Researcher: A phenylalanine on one of the target's strands marks this site, beside a loop of mixed polar and hydrophobic residues. The target is a DUF4286 domain-containing protein from Flavobacteriales.

Target sequence: MAYTSQKHLCPTLVLTSSIDMQIYNITFIVELNIEKDWATHVDKELLPEIAKNVQQIDLLRVEFVDGVEQIKGTTFSMQFYCAEPEHLRWVNEIGHQLVLQKLYRAFPQDWVAFASRLEFLKSYA

Starting 63-residue minibinder: EKLSVKHAKIFIEVLEEYRKNGITPENLTDEKVKFLASELKKVVPEPSDELNEKFVRFYFALS

Modelled complex:
Amino acid sequence: MAYTSQKHLCPTLVLTSSIDMQIYNITFIVELNIEKDWATHVDKELLPEIAKNVQQIDLLRVEFVDGVEQIKGTTFSMQFYCAEPEHLRWVNEIGHQLVLQKLYRAFPQDWVAFASRLEFLKSYA
Amino acid sequence: EKLSVKHAKIFIEVLEEYRKNGITPENLTDEKVKFLASELKKVVPEPSDELNEKFVRFYFALS
């Protein structure tokens, strides 16, 4: 059999579904006493200034499905969508530290952050 | 029982060193969770072992 069947056309779909997008995620855990001011500052002052350096930035509040919070505070996810290598390089080299620096200046205490990189594998509908 | 943000900061600093040295969400076993929880106990003794294990899983689920 010199020709592959229709089931073997998955290589074509793999080629067309390849995604270069990566997400750089920063998780914040913010004490309740500063939560509203923290979120307002992020929304109004921080993110509009820096969003042009990447494809998109999403700010999400994380609610855990099992209903048990492990930390006294609110968890936020700040997701930087990096459609090009330059976007990810900017976040790694500049954006992450810039966000932390600006937030530390506005809120010296009562929050913590850690980062991760999420590889986009595939979308399903 | 919940972990304070001050203690969470210390825990994250410890766990980030282990993540840099090869513990990943993909290779996180129950044995590694217990080991990491014992390491957290050494730096902040007040939280329970159960809370520490839950925090380890929380951190690696989001990292």

Modeller: Every structure and binding outcome here is computed, not measured. The binder's N-terminal loop follows target residues Glu69 to Lys72, while its first and third helices meet that phenylalanine, Phe114. Each variant is compared with the parent, the best design so far.

Researcher: What do H7E and Y59F do to the binder?

Modeller: Predicted binding is much weaker, with no reliable pose. Binder His7 has no steady contact, while Tyr59 rests against target Phe114. Either the added charge or the lost hydroxyl could be responsible.

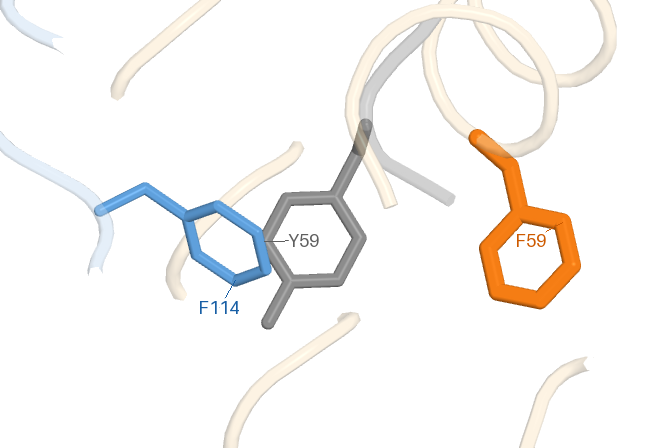
Y59F beside Phe114, with the old side chain gray, the new one orange and target residues blue. Only one of the repeated predictions is pictured each time, with dashes for its possible hydrogen bonds; the text counts only contacts that most of the models share.

Researcher: And L3V with I12V?

Modeller: Predicted binding improves, making this the parent. Binder Val3 keeps the backbone hydrogen bonds to target Gln70 and Lys72, though it loses leucine's contact with Ile71. Binder Val12 still touches target Val112 and Phe114. Smaller side chains seem sufficient, but the contacts don't explain the gain.

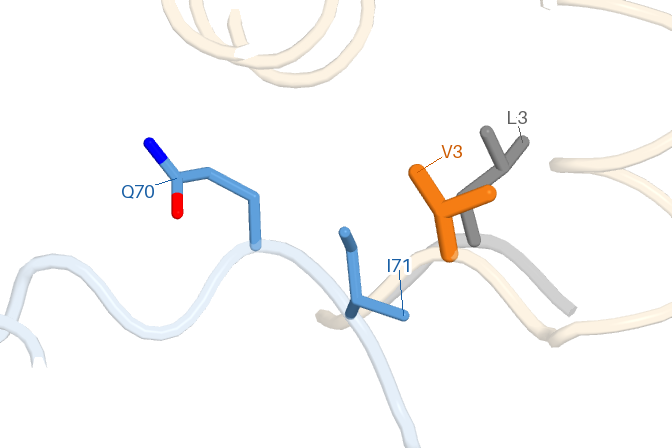
L3V with target Gln70 and Ile71.

Researcher: How about F55Y and L62K?

Modeller: The modelled interaction gets far weaker, and the binder's placement becomes uncertain. In the parent, Phe55 touches target Ile71 and Leu62 touches target Phe114. Both substitutions bring polar groups to hydrophobic contacts, which is probably costly.

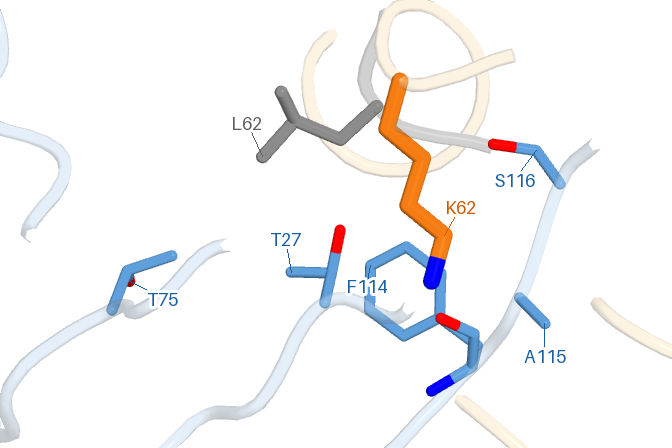
L62K laid onto the parent's pose, near target Thr27, Phe114 and Ser116.

Researcher: What about F58Y with Y59I?

Modeller: Predicted binding is greatly reduced. Binder residue 58 leaves target Ile29, Thr75 and Phe114 for Val68, Glu69 and Gln70, keeping Phe64 and Ile71. Its new hydroxyl may suit the hydrophobic patch poorly. However, binder Ile59, while still touching target Phe114, lacks an aromatic ring and could also contribute.

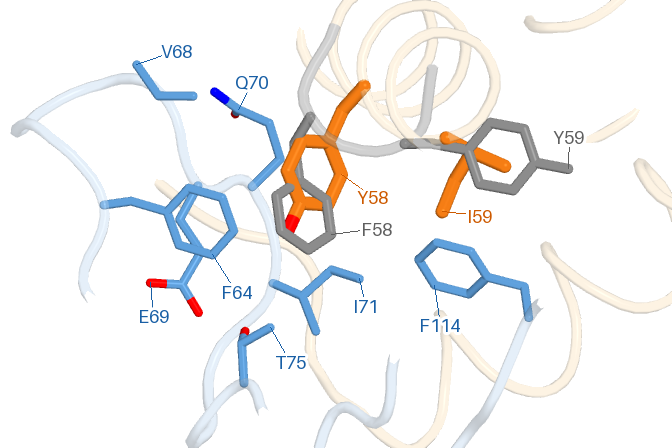
F58Y and Y59I with target Phe64, Ile71, Phe114 and nearby residues.

Researcher: What happens with K20R and P25K?

Modeller: The pair is predicted to be beneficial and is carried forward. Neither position, in the binder's first helix and a loop respectively, steadily touches the target before or after, so contacts offer no explanation.

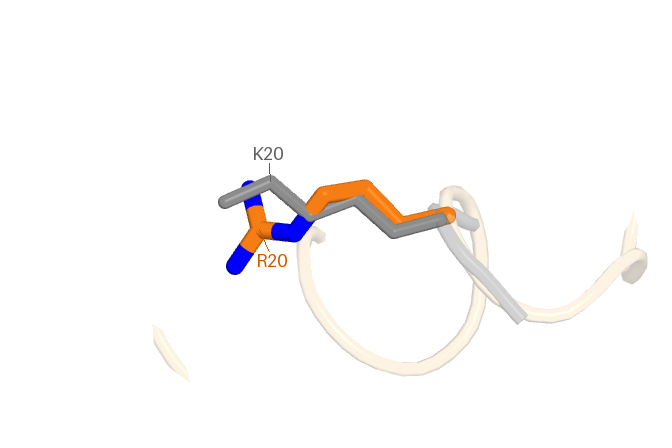
K20R, with no target residue close enough to draw.

Researcher: And V5A with Y59E?

Modeller: Predicted binding is far weaker, with no dependable pose. Binder Val5 lies against target Glu31, Asp110 and Trp111, and alanine offers less surface there. Glutamate replaces the ring beside target Phe114 with a charge. Either could hurt.

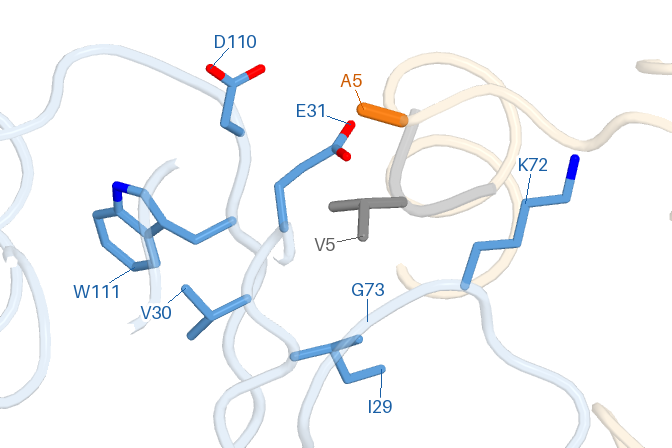
V5A laid onto the parent's pose, near target Glu31, Asp110 and Trp111.

Researcher: What about V3E and V5W?

Modeller: These are predicted to be strongly deleterious, leaving the binding mode unresolved. Tryptophan may be too bulky for binder Val5's place, and glutamate might unsettle the backbone pairing with target Gln70 and Lys72.

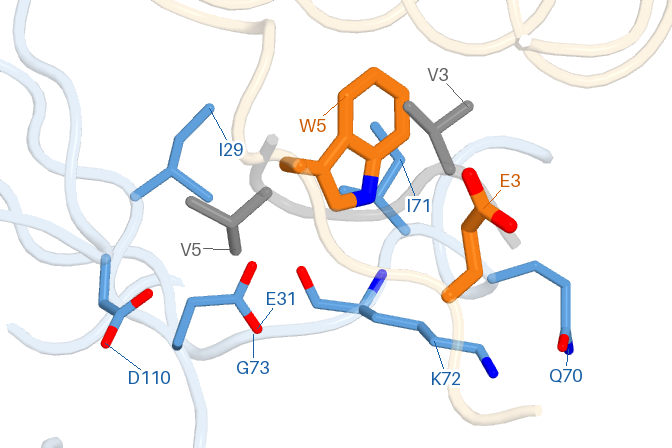
V5W and V3E near target Glu31, Gln70, Lys72 and Asp110.

Researcher: How do E13P and R20K fare?

Modeller: Predicted binding is essentially unchanged, so the parent stays. Both positions in the binder's first helix remain without steady target contacts. Binder Lys9 newly reaches target Trp111, with no net benefit.

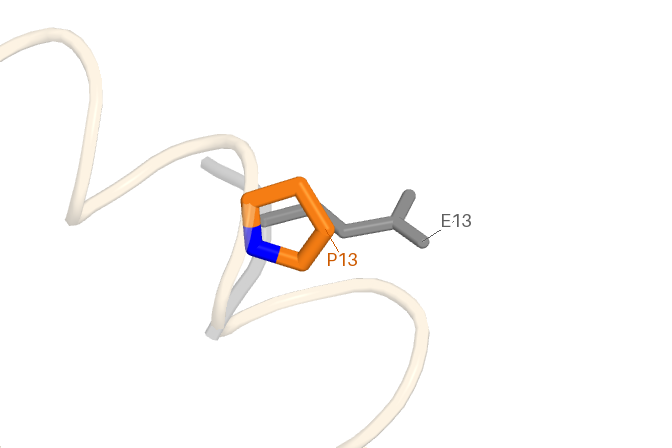
E13P, with no target residue within drawing range.

Researcher: And E13P with P47V and S63A?

Modeller: The modelled interaction gets stronger, and all three enter the parent. Binder residues 13 and 47 make no steady contact. Ala63 stays against target Phe114 and adds a backbone hydrogen bond to Ser116, which may anchor the binder's end. Binder Val3 and Lys9 also gain target Ile71 and Trp111, respectively. No single substitution can take the credit.

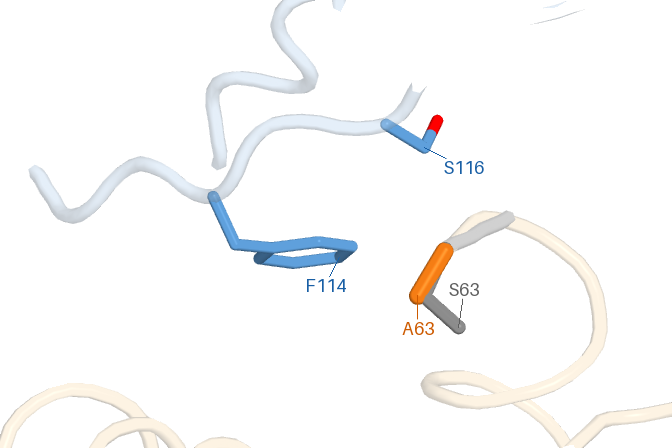
S63A with target Phe114 and Ser116.

Researcher: What do K9I and F58M do?

Modeller: Predicted binding is stronger, and both are kept. Binder Ile9 adds target Asp110 to lysine's contacts with Trp111 and Val112, plausibly covering that strand better. Flexible Met58 keeps target Phe64 and Ile71, trading Ile29 for Gln70. Elsewhere, binder Glu16 gains target Phe114, while binder Val5 loses Trp111.

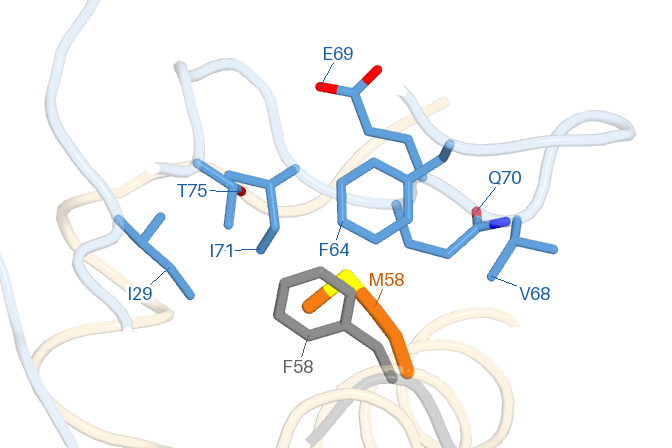
F58M with target Ile29, Phe64, Gln70 and Ile71.

Researcher: How about E16Y and A63F?

Modeller: Predicted binding falls sharply. Binder residue 16 loses target Phe114. Phe63 touches target Phe114 and Ser116 but lacks alanine's backbone hydrogen bond. Binder Arg19 also loses its hydrogen bond to the target's Ala115 backbone, and Leu62 its contact with target Thr27. The added rings may crowd this region.

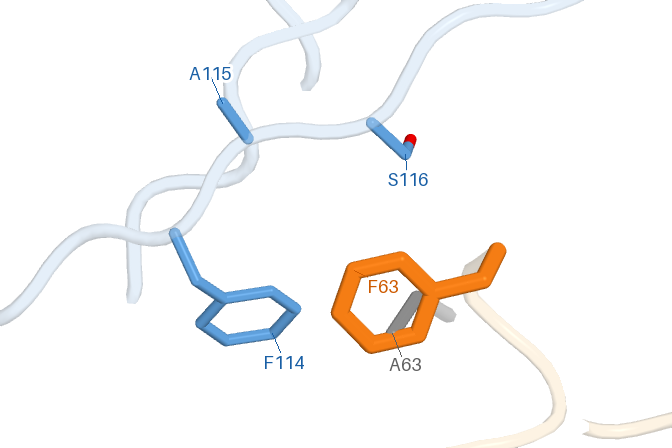
A63F with target Phe114, Ala115 and Ser116.

Researcher: And E1N with K54E?

Modeller: The pair is predicted to be neutral and isn't adopted. Binder residue 1 only grazes target Gln70 either way. Residue 54 goes from resting against Gln70 to brushing it, suggesting this contact matters little.

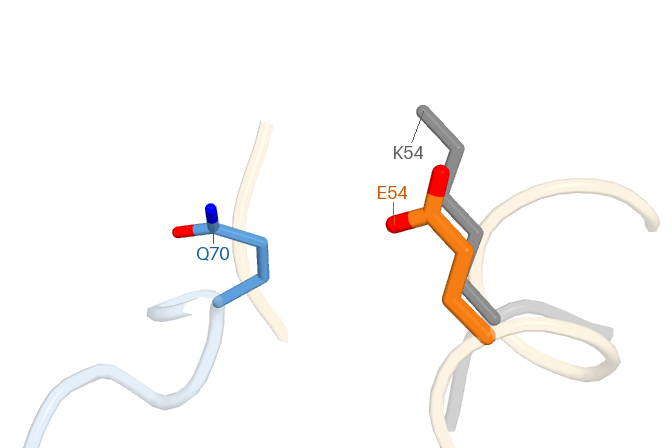
K54E beside target Gln70.

Researcher: What about S4E and L62Y?

Modeller: The modelled interaction gets much weaker, and the pose shifts. Binder residue 62 abandons target Thr27, Phe64 and Phe114 for Ile94, perhaps because tyrosine is too large or polar for leucine's place. Binder Glu16 and Ala63 lose target Phe114, and the Ser116 hydrogen bond goes. Binder residue 4 loses its faint contact with target Lys72.

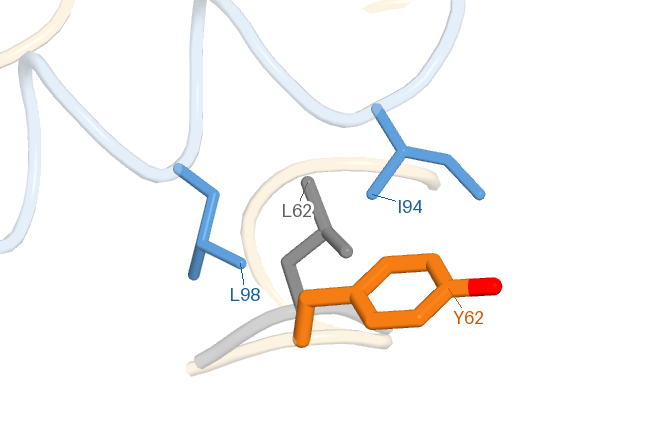
L62Y near target Ile94 and Leu98, with the parent laid onto the new pose.

Researcher: How does I9K fare with K54E?

Modeller: Predicted binding is reduced. Binder Lys9 keeps target Trp111 and Val112 but loses Asp110. Binder Glu16 loses target Phe114, although Val5 regains Trp111, and Glu54 just brushes Gln70. Since K54E belonged to a neutral pair, losing isoleucine is the likelier cause.

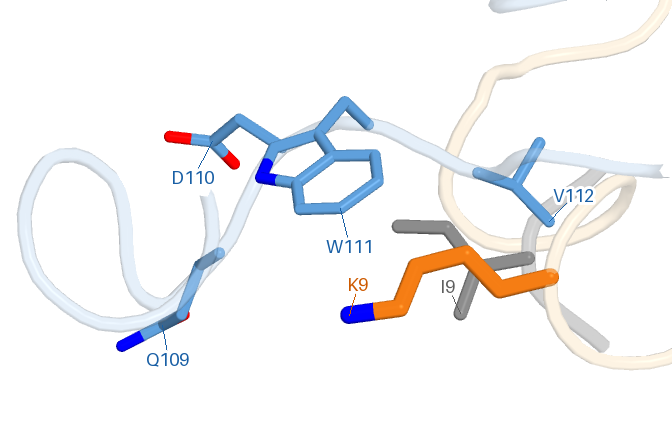
I9K with target Asp110, Trp111 and Val112.

Researcher: And K2V with K54E?

Modeller: Predicted binding is weaker. Binder Val2 still lies along target Gln70, Ile71 and Lys72 but cannot form lysine's salt bridge with Glu69. Binder Glu54 again only skims target Gln70, so the missing polar link is the main suspect.

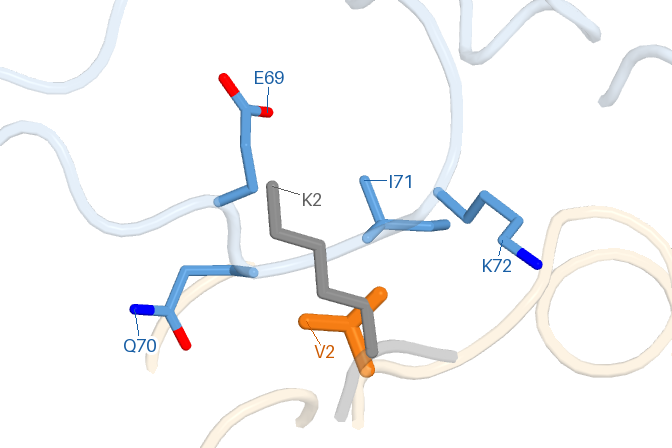
K2V with target Glu69 through Lys72.

Researcher: What about V3I, I9K and E16D?

Modeller: Together they are predicted to be deleterious. Binder Ile3 preserves valine's contacts, but Lys9 again loses target Asp110 as Val5 regains Trp111. The shorter binder Asp16 hardly reaches target Phe114. Either loss could matter.

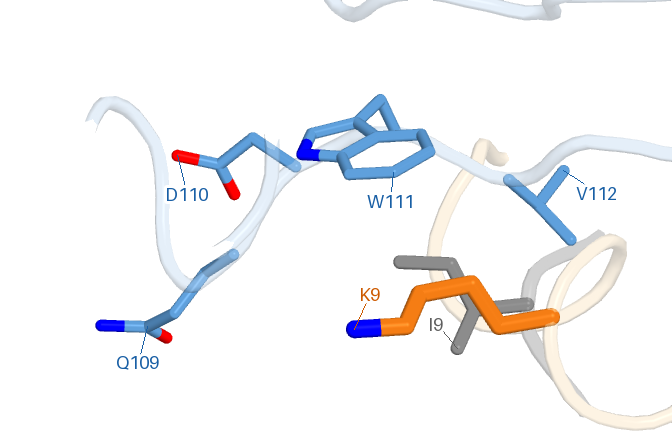
I9K beside target Gln109 through Val112.

Researcher: How about K2Q and M58L?

Modeller: Predicted binding is about the same, so the parent stands. Binder Gln2 replaces the salt bridge with a hydrogen bond to the backbone of target Glu69, suggesting a neutral polar link can serve. Binder Leu58 keeps methionine's contacts with target Phe64, Gln70 and Ile71.

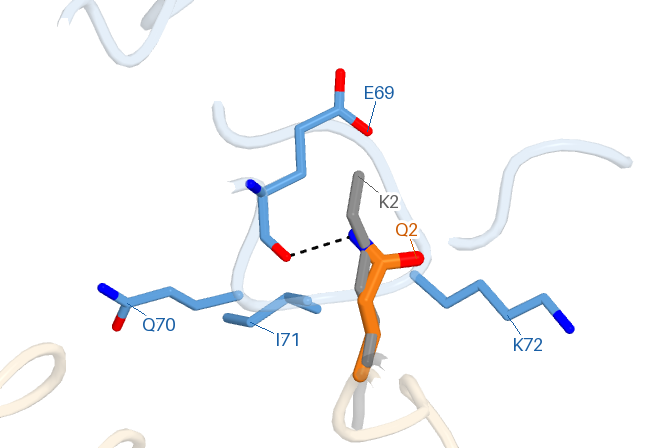
K2Q with target Glu69 through Lys72.

Researcher: And V3A with V5A?

Modeller: Predicted binding is greatly reduced, and no trustworthy pose emerges. The binder's valines touch target Ile71 from position 3, and Glu31 and Asp110 from position 5. Alanines probably leave too little surface to hold this end in place.

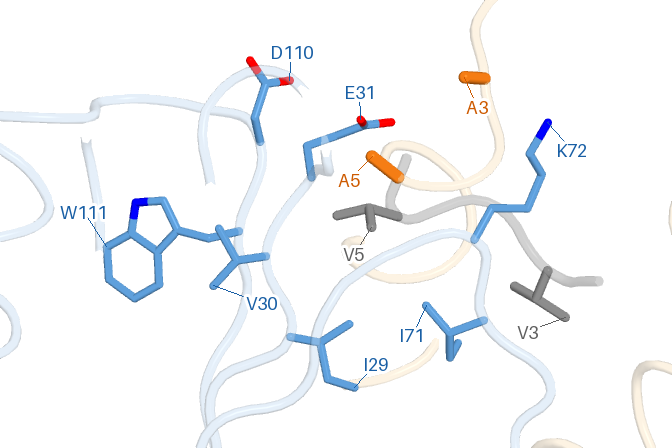
V5A and V3A laid onto the parent's pose, near target Glu31, Ile71 and Asp110.

Researcher: Which design is best overall?

Modeller: The one carrying L3V, K9I, I12V, E13P, K20R, P25K, P47V, F58M and S63A. Its predicted binding is far stronger than the starting design's, and its interface is modelled with confidence.

Final sequence: EKVSVKHAIIFVPVLEEYRRNGITKENLTDEKVKFLASELKKVVPEVSDELNEKFVRMYFALA

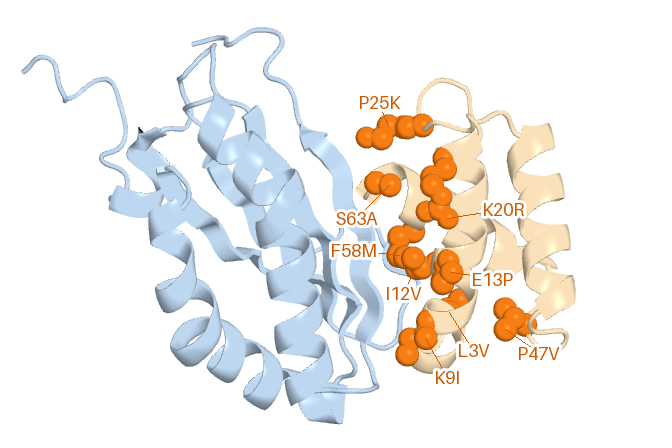
The final complex, target pale blue and binder pale orange, with side chains that differ from the start as orange spheres.

Researcher: What does this target want from a binder?

Modeller: The predictions favor surrounding target Phe114 with binder Val12, Glu16, Tyr59, Leu62 and a small residue at 63. Hydrogen bonds from binder Arg19 to the target's Ala115 backbone, and from Ala63's backbone to target Ser116, border that cluster.

Along the target's loop, they favor lysine or glutamine at binder position 2 for Glu69, and Val3 pairing its backbone with Gln70 and Lys72. Binder Phe55 and methionine or leucine at 58 cover target Ile71, with 58 also reaching Phe64. Medium, branched side chains, Val5 and Ile9, suit the target surface around Glu31 and Asp110 to Val112.

They disfavor polar groups at binder positions 55, 58 and 62, added rings at 16 and 63, lysine at 9, and replacing Val5 or Tyr59. Because substitutions always come in combination, each individual preference remains an inference.